# Side-chain changes in a minibinder against a *Romboutsia weinsteinii* ferredoxin

The starting design was a 66-residue minibinder modelled with its second helix lying across a 4Fe-4S ferredoxin from *Romboutsia weinsteinii*. All structures and binding effects described here were computed, and however plausible, they remain unmeasured predictions.

Target sequence: MVILNKNMIKGIDDMDEYTRQLKKYIDEVCLDKGALLTGYTRIRKLTNTLVIAYPYPEEIFTKSFSYKVKRLREEYIKNKEIHKSLSNTLRNEGYFLKEKTVLSVYGDLRPIARSANLGDWGVNGLIVNERYGSNMLFSTIFTDAPIIDEKDLVHQINNNNKIKRCKNCGKCMNNCPGKAFESGIFNVKKCLPYALRGCCQCMKSCSLQ

Starting binder: KKLTKKQKEKRALAKEFIKNNVHFLSKPNYGAQAALQVALVVMLLLDDDVDDDEIVEYAKKELKKA

Computed backbone of the complex, before any changes:
Amino acid sequence: MVILNKNMIKGIDDMDEYTRQLKKYIDEVCLDKGALLTGYTRIRKLTNTLVIAYPYPEEIFTKSFSYKVKRLREEYIKNKEIHKSLSNTLRNEGYFLKEKTVLSVYGDLRPIARSANLGDWGVNGLIVNERYGSNMLFSTIFTDAPIIDEKDLVHQINNNNKIKRCKNCGKCMNNCPGKAFESGIFNVKKCLPYALRGCCQCMKSCSLQ
Amino acid sequence: KKLTKKQKEKRALAKEFIKNNVHFLSKPNYGAQAALQVALVVMLLLDDDVDDDEIVEYAKKELKKA
């Protein structure tokens, strides 16, 4: 452990600067290409993770199915371009990446987005925050690239547990046309037929935005 | 409702996606976010803006099996 501690003291300044520059690059790529937020966390204490929040545009809430599809496709394409750009750069630097996008229905991105301080649990079964309400979609990059400042991660965990963002007003649950929250447990069988027609009532009803 | 051959093929892909994934979504560990994602994937696979009952009726049938 002595070599690690000695290298860590001298290497902390170099790694901190490299990490700052890498995070700045990542944030700029994401935001320039239309992401709402970026967040950083580590899953299972081993895997460095970038979380990208990108728009579920509120302007579509009262629009036709056709308009919703076009707009959501546009936002997916922007998110796909972010992933392509970051993947190219990080792989060229010799890092491993595994990505999850909206196409990756396996696994739940909500705990990861919360861990990255992008929001908190909404009673509508989404992640919410004060700036965007529940109008966010998430994608992730899991990597061995040094995107985590350990000090920032500890601070983030402590603050995230103390901040509540959902007001628990229940408007989302009460306005659900499929009554998917009626039993107190989300019922996908009641939700999915409406979701397939572009339903976004639980997002539209969220009072945080 | 007269769909082109290409539109019919894309609907077959969307149905296959639903069949392969909707059982997984019925597990209690997944919330509204997962339903939203399935709907978004279907919208992307269809690559058109036609709203019809075919996909919704298929999904209802598959959900009854789960």

Helix 2 made a largely nonpolar interface, while helix 1 rested on target V105 and Y106 and helix 3 on the target helix running from K189 to R197. Binder aspartates paired with target R73 and R197. Below, mutated positions always belong to the binder.

## 1. A35N, L36R and A66V

Binder A35 lay against target C191, L36 against target Y56 and L137, and A66 only grazed target K189. With all three mutated, the candidate ranked far worse than the start. N35 met target V188 and L192, R36 target L126 and M203, and V66 target Y106. Placing polar and charged groups among greasy side chains probably cost more in lost hydration than it returned.

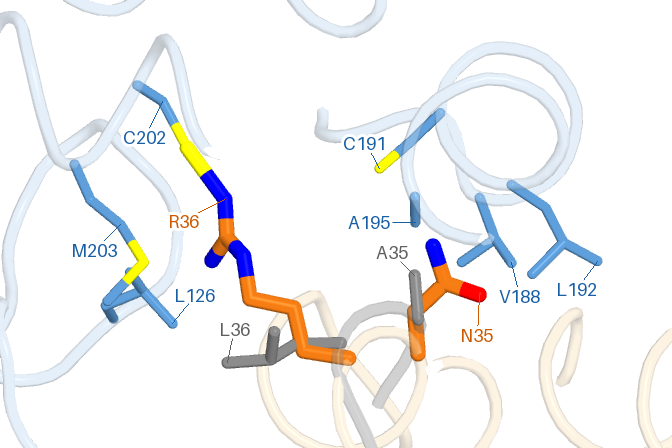
A35N and L36R near target V188, C191, L126 and M203, with old side chains gray, new ones orange and target residues blue. Only one of the repeated predictions is pictured each time, with dashes for its possible hydrogen bonds; the discussion ignores those that don't recur across predictions.

## 2. Q33E, A35V and A59V

Originally, Q33 touched target R110 and L126, A35 touched target C191, and A59 barely reached target L196. The modelled interaction became much weaker. Both valines gained nonpolar contacts, but E33 sat close to target D108. Repulsion between these acids, or crowding at position 35, may have outweighed the added packing.

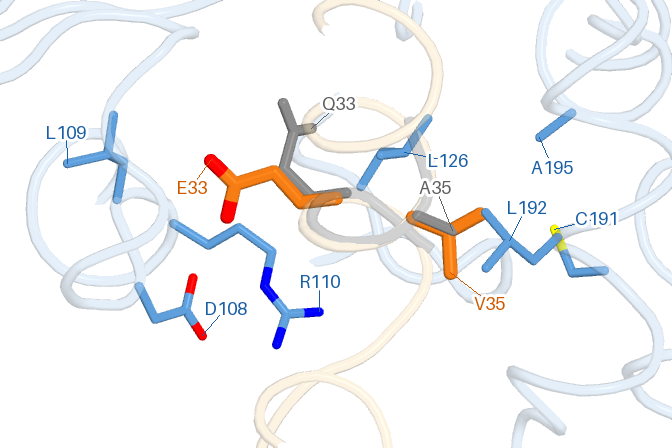
Q33E and A35V with target D108, R110, C191 and L192.

## 3. F24L and V38S

These mutations replaced the binder's contacts with target Y106 and L192, respectively. The pair was expected to hurt. L24 still met Y106, but S38 scarcely reached L192, suggesting that the smaller side chains covered these surfaces less well.

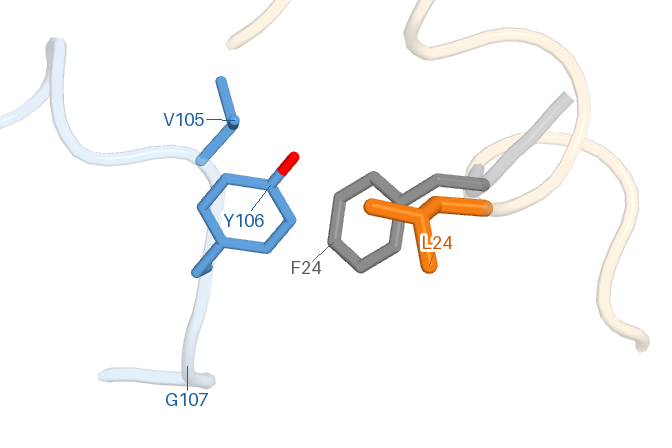
F24L beside target V105 and Y106.

## 4. A32E and D47N

A32 rested on target G125 and F186, and loop residue D47 formed a salt bridge with target R73. This candidate was predicted to bind far worse. E32 retained F186 but not G125, and N47 hardly touched R73. Either a bulky acid in a close-fitting site or the missing ion pair could have been responsible.

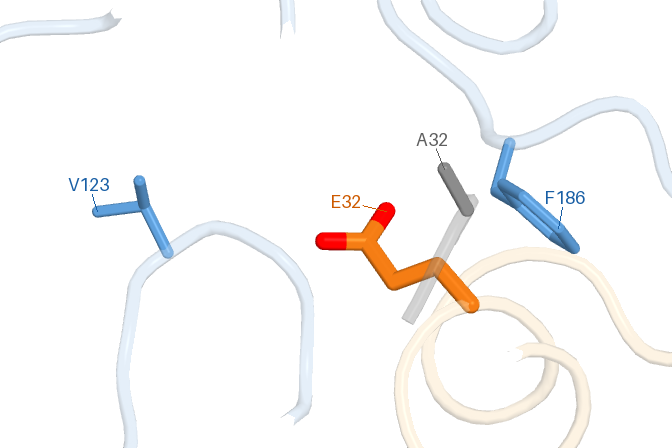
A32E near target V123 and F186, with the old binder laid onto the new pose.

## 5. L44F and D53N

L44 lay against target R73 and Y76, while D53 paired with target R197. The ranking stayed about the same, and neither mutation was kept. F44 additionally reached target L72 and L103, and N53 hydrogen-bonded to R197. Both changes may have been tolerated, or extra packing may have offset the lost salt bridge.

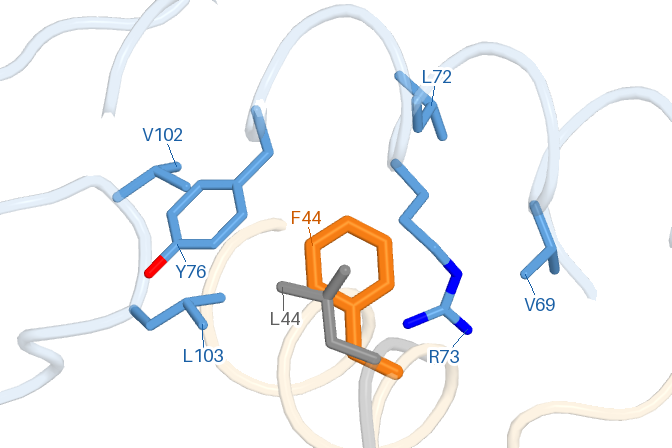
L44F among target L72, R73, Y76 and L103.

## 6. N21Q, Q33H and L36I

N21 touched target V105 and hydrogen-bonded to target Y106; Q33 contacted target R110 and L126, and L36 target Y56 and L137. Together the mutations ranked better, and all were carried forward in the best design so far. Q21 kept only the V105 contact, H33 hydrogen-bonded to R110, and I36 packed against target L126 and M203. Isoleucine plausibly suited the nonpolar site that arginine had also reached, although no single mutation could be credited.

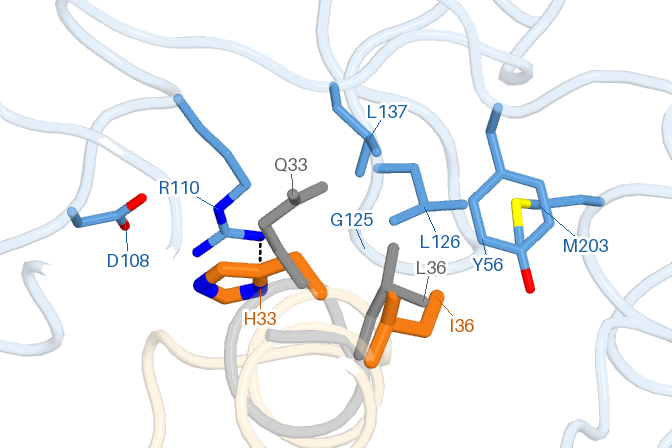
Q33H and L36I with target R110, L126, L137 and M203.

## 7. H33D, D51W and D53Q

H33 held its hydrogen bond to target R110, D51 touched target F65, and both D51 and D53 paired with target R197. Replacing them was expected to hurt greatly. D33 gained a salt bridge to R110 but, like E33, approached target D108. W51 kept F65 and bonded to the target L196 backbone, while Q53 hydrogen-bonded to R197. Acid repulsion and the loss of both R197 ion pairs were likely costs.

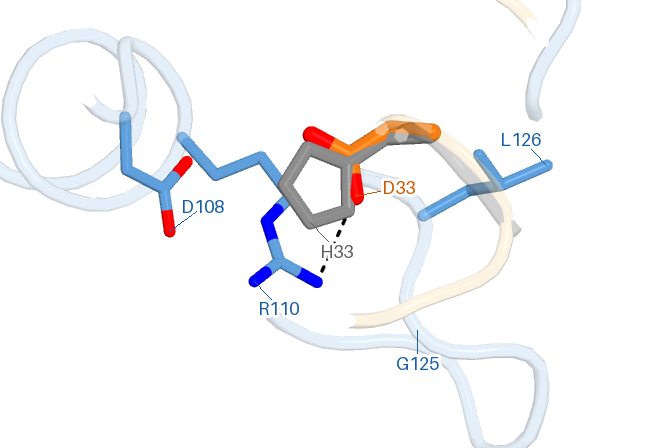
H33D near target D108 and R110.

## 8. A39V and I55M

Both original residues contacted target L196, and A39 also touched target A195. The candidate ranked far below the best design so far. V39 kept the same partners, but M55 nearly lost L196, and binder Q37 lost its hydrogen bond to the target V102 backbone. The branched valine may have wedged helix 2 out of position.

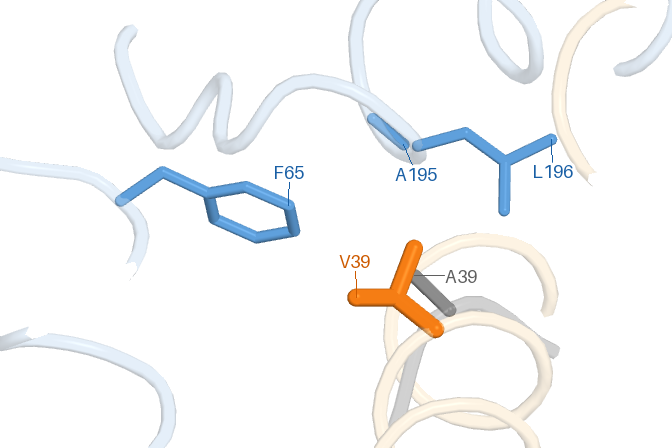
A39V beside target A195 and L196.

## 9. A35N and D48P

A35 now rested on target C191 and L192, whereas D48 only brushed target V69 and R73. Predicted binding was much worse. N35 hydrogen-bonded to the target V188 backbone, and the P48 backbone to target S66. However, binder D47 lost its R73 salt bridge and Q37 its V102 bond, so the new contacts apparently came at the expense of established ones.

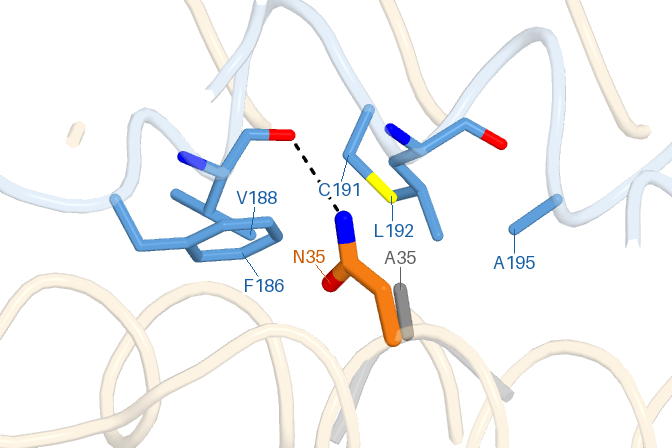
A35N among target F186, V188, C191 and L192.

## 10. A39E and D49G

Before mutation, A39 sat against target A195 and L196, and D49 against target S66. The modelled interaction weakened sharply. E39 formed a salt bridge with target K68 but lost L196, and G49 made no stable contact. The ion pair probably could not repay forcing a large acid into a site suited to a methyl group.

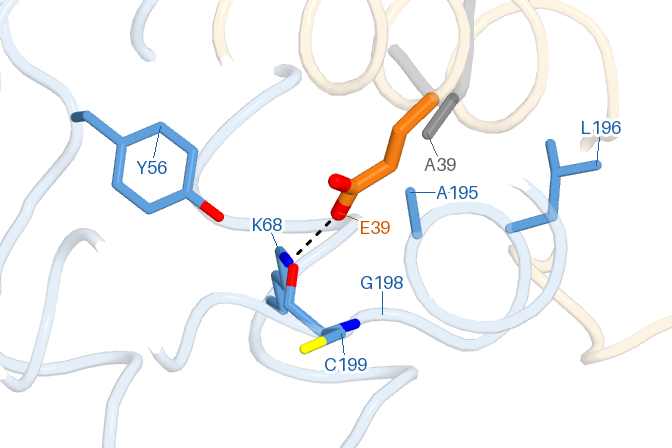
A39E near target K68, A195 and L196.

## 11. H33Q and D52V

H33 was hydrogen-bonded to target R110, and D52, in helix 3, barely met target R197. This candidate was predicted to bind better and became the best design so far, with both mutations retained. The restored Q33 touched target R110 and L126 and made a backbone hydrogen bond with target G125. V52 packed against target F65 and R197, although binder D51 lost both. A nonpolar side chain may have suited this patch, but its effect was not separated from the reversion.

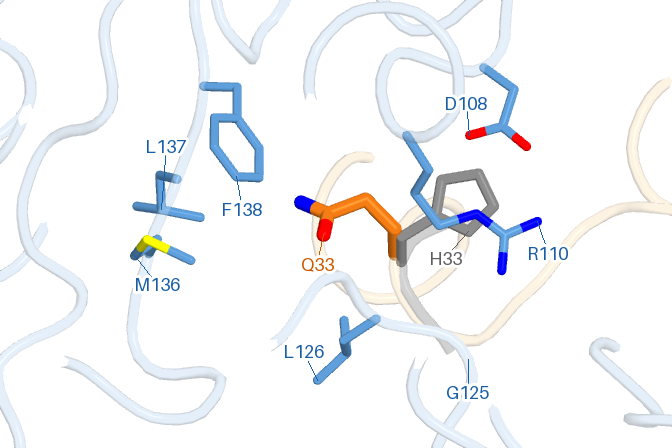
H33Q with target R110, G125 and L126.

## 12. N20E and A35N

N20 had no lasting target contact, and A35 touched target C191 and L192. The combination ranked worse. E20 hydrogen-bonded to target Y106, and N35 again to the target V188 backbone. Every candidate carrying N35 had lost ground, suggesting that this site preferred a small nonpolar residue even when a hydrogen bond was available.

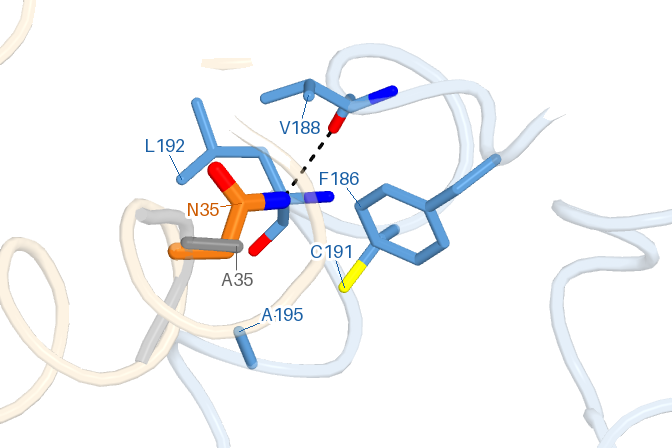
A35N beside target V188, C191 and L192.

## 13. I36V, V56A and A59P

I36 contacted target L126 and M203, V56 contacted target P193 and R197, and A59 grazed target L196. These mutations were expected to hurt substantially. V36 lost L126, A56 exchanged P193 for L196, and P59 touched target L192 and L196. The shorter side chains probably packed less fully, and proline may have distorted helix 3.

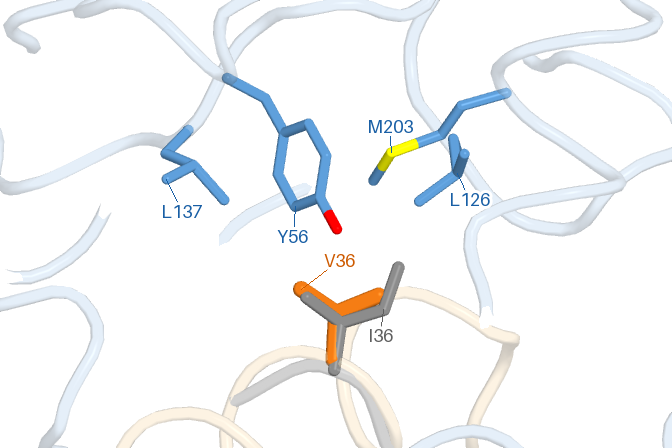
I36V among target Y56, L126, L137 and M203.

## 14. I18V, Q33R and A39V

I18 touched target L196, Q33 met target R110, G125 and L126, and A39 lay on target A195 and L196. The candidate ranked far worse. Its placement on the target was too uncertain for contacts to explain the result, though repulsion between R33 and target R110, or crowding by V39, was conceivable.

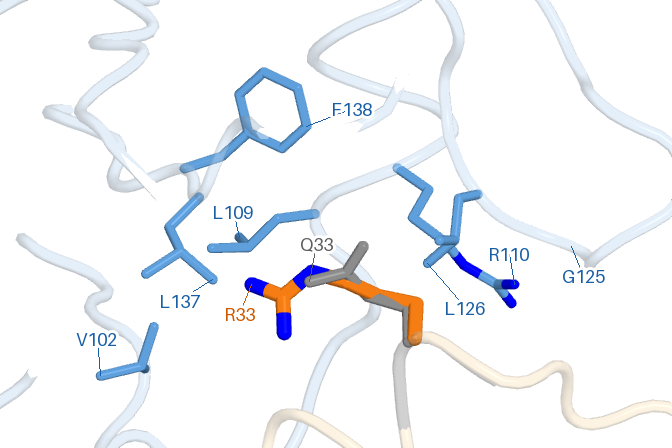
Q33R with target R110, G125 and L126.

## 15. A32P and D48P

A32 packed against target G125, L126 and F186 and shared a backbone hydrogen bond with G125; D48 had no persistent partner. The modelled interaction got weaker. P32 added contacts with target N124, F181 and C202, and P48 again bonded to target S66, but binder residues 32 and 33 both lost their G125 hydrogen bonds. Proline lacks a backbone NH, which may have disrupted this pairing.

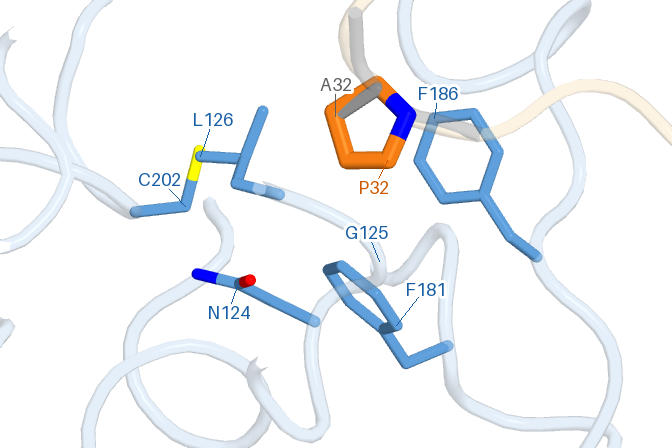
A32P among target N124, G125, L126 and F186.

## 16. F17H, V42L and D47N

F17 rested on target V105, V42 on target L196, and D47 held target R73 by a salt bridge and a backbone hydrogen bond. The candidate was predicted to bind far worse. L42 kept L196, but H17 lost steady contact and N47 barely reached R73. The probable cost was loosening the interface at two separate edges.

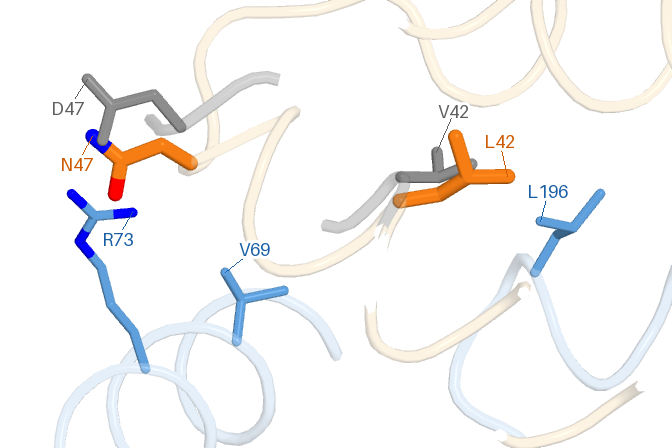
D47N and V42L with target V69, R73 and L196.

## What the predictions favored

Candidate 11 was the best overall. It ranked better than the start, had a confidently predicted interface, and differed by N21Q, L36I and D52V.

Final binder: KKLTKKQKEKRALAKEFIKNQVHFLSKPNYGAQAAIQVALVVMLLLDDDVDVDEIVEYAKKELKKA

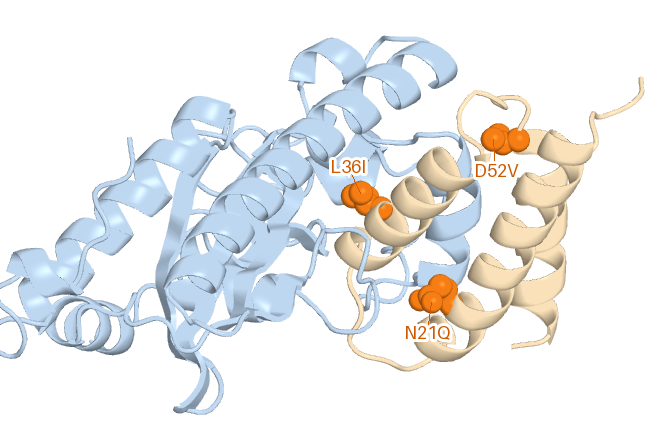
The final complex, with the target pale blue, the binder pale orange and side chains that differ from the start as orange spheres.

Because mutations came in groups, the preferences at individual positions were inferences. Binder helix 2 carried most of the interface, and the predictions favored alanine at 32, 35 and 39, where it approached target G125, C191 and A195. They favored isoleucine at 36 against target L126 and M203, surrounded by nonpolar residues at 38 and 40 to 44. Position 33, near both target D108 and R110, did best with neutral glutamine or histidine, while binder Q37 bonded to the target V102 backbone.

At the edges, the favored binder kept F17 and F24 on target V105 and Y106, V52 on target F65, and D47 paired with target R73; its D53 salt bridge appeared more negotiable. The predictions argued against enlarging the three alanines, charging positions 33 or 36, shrinking the nonpolar contacts, or introducing proline at 32, 48 or 59, even when such changes created new contacts.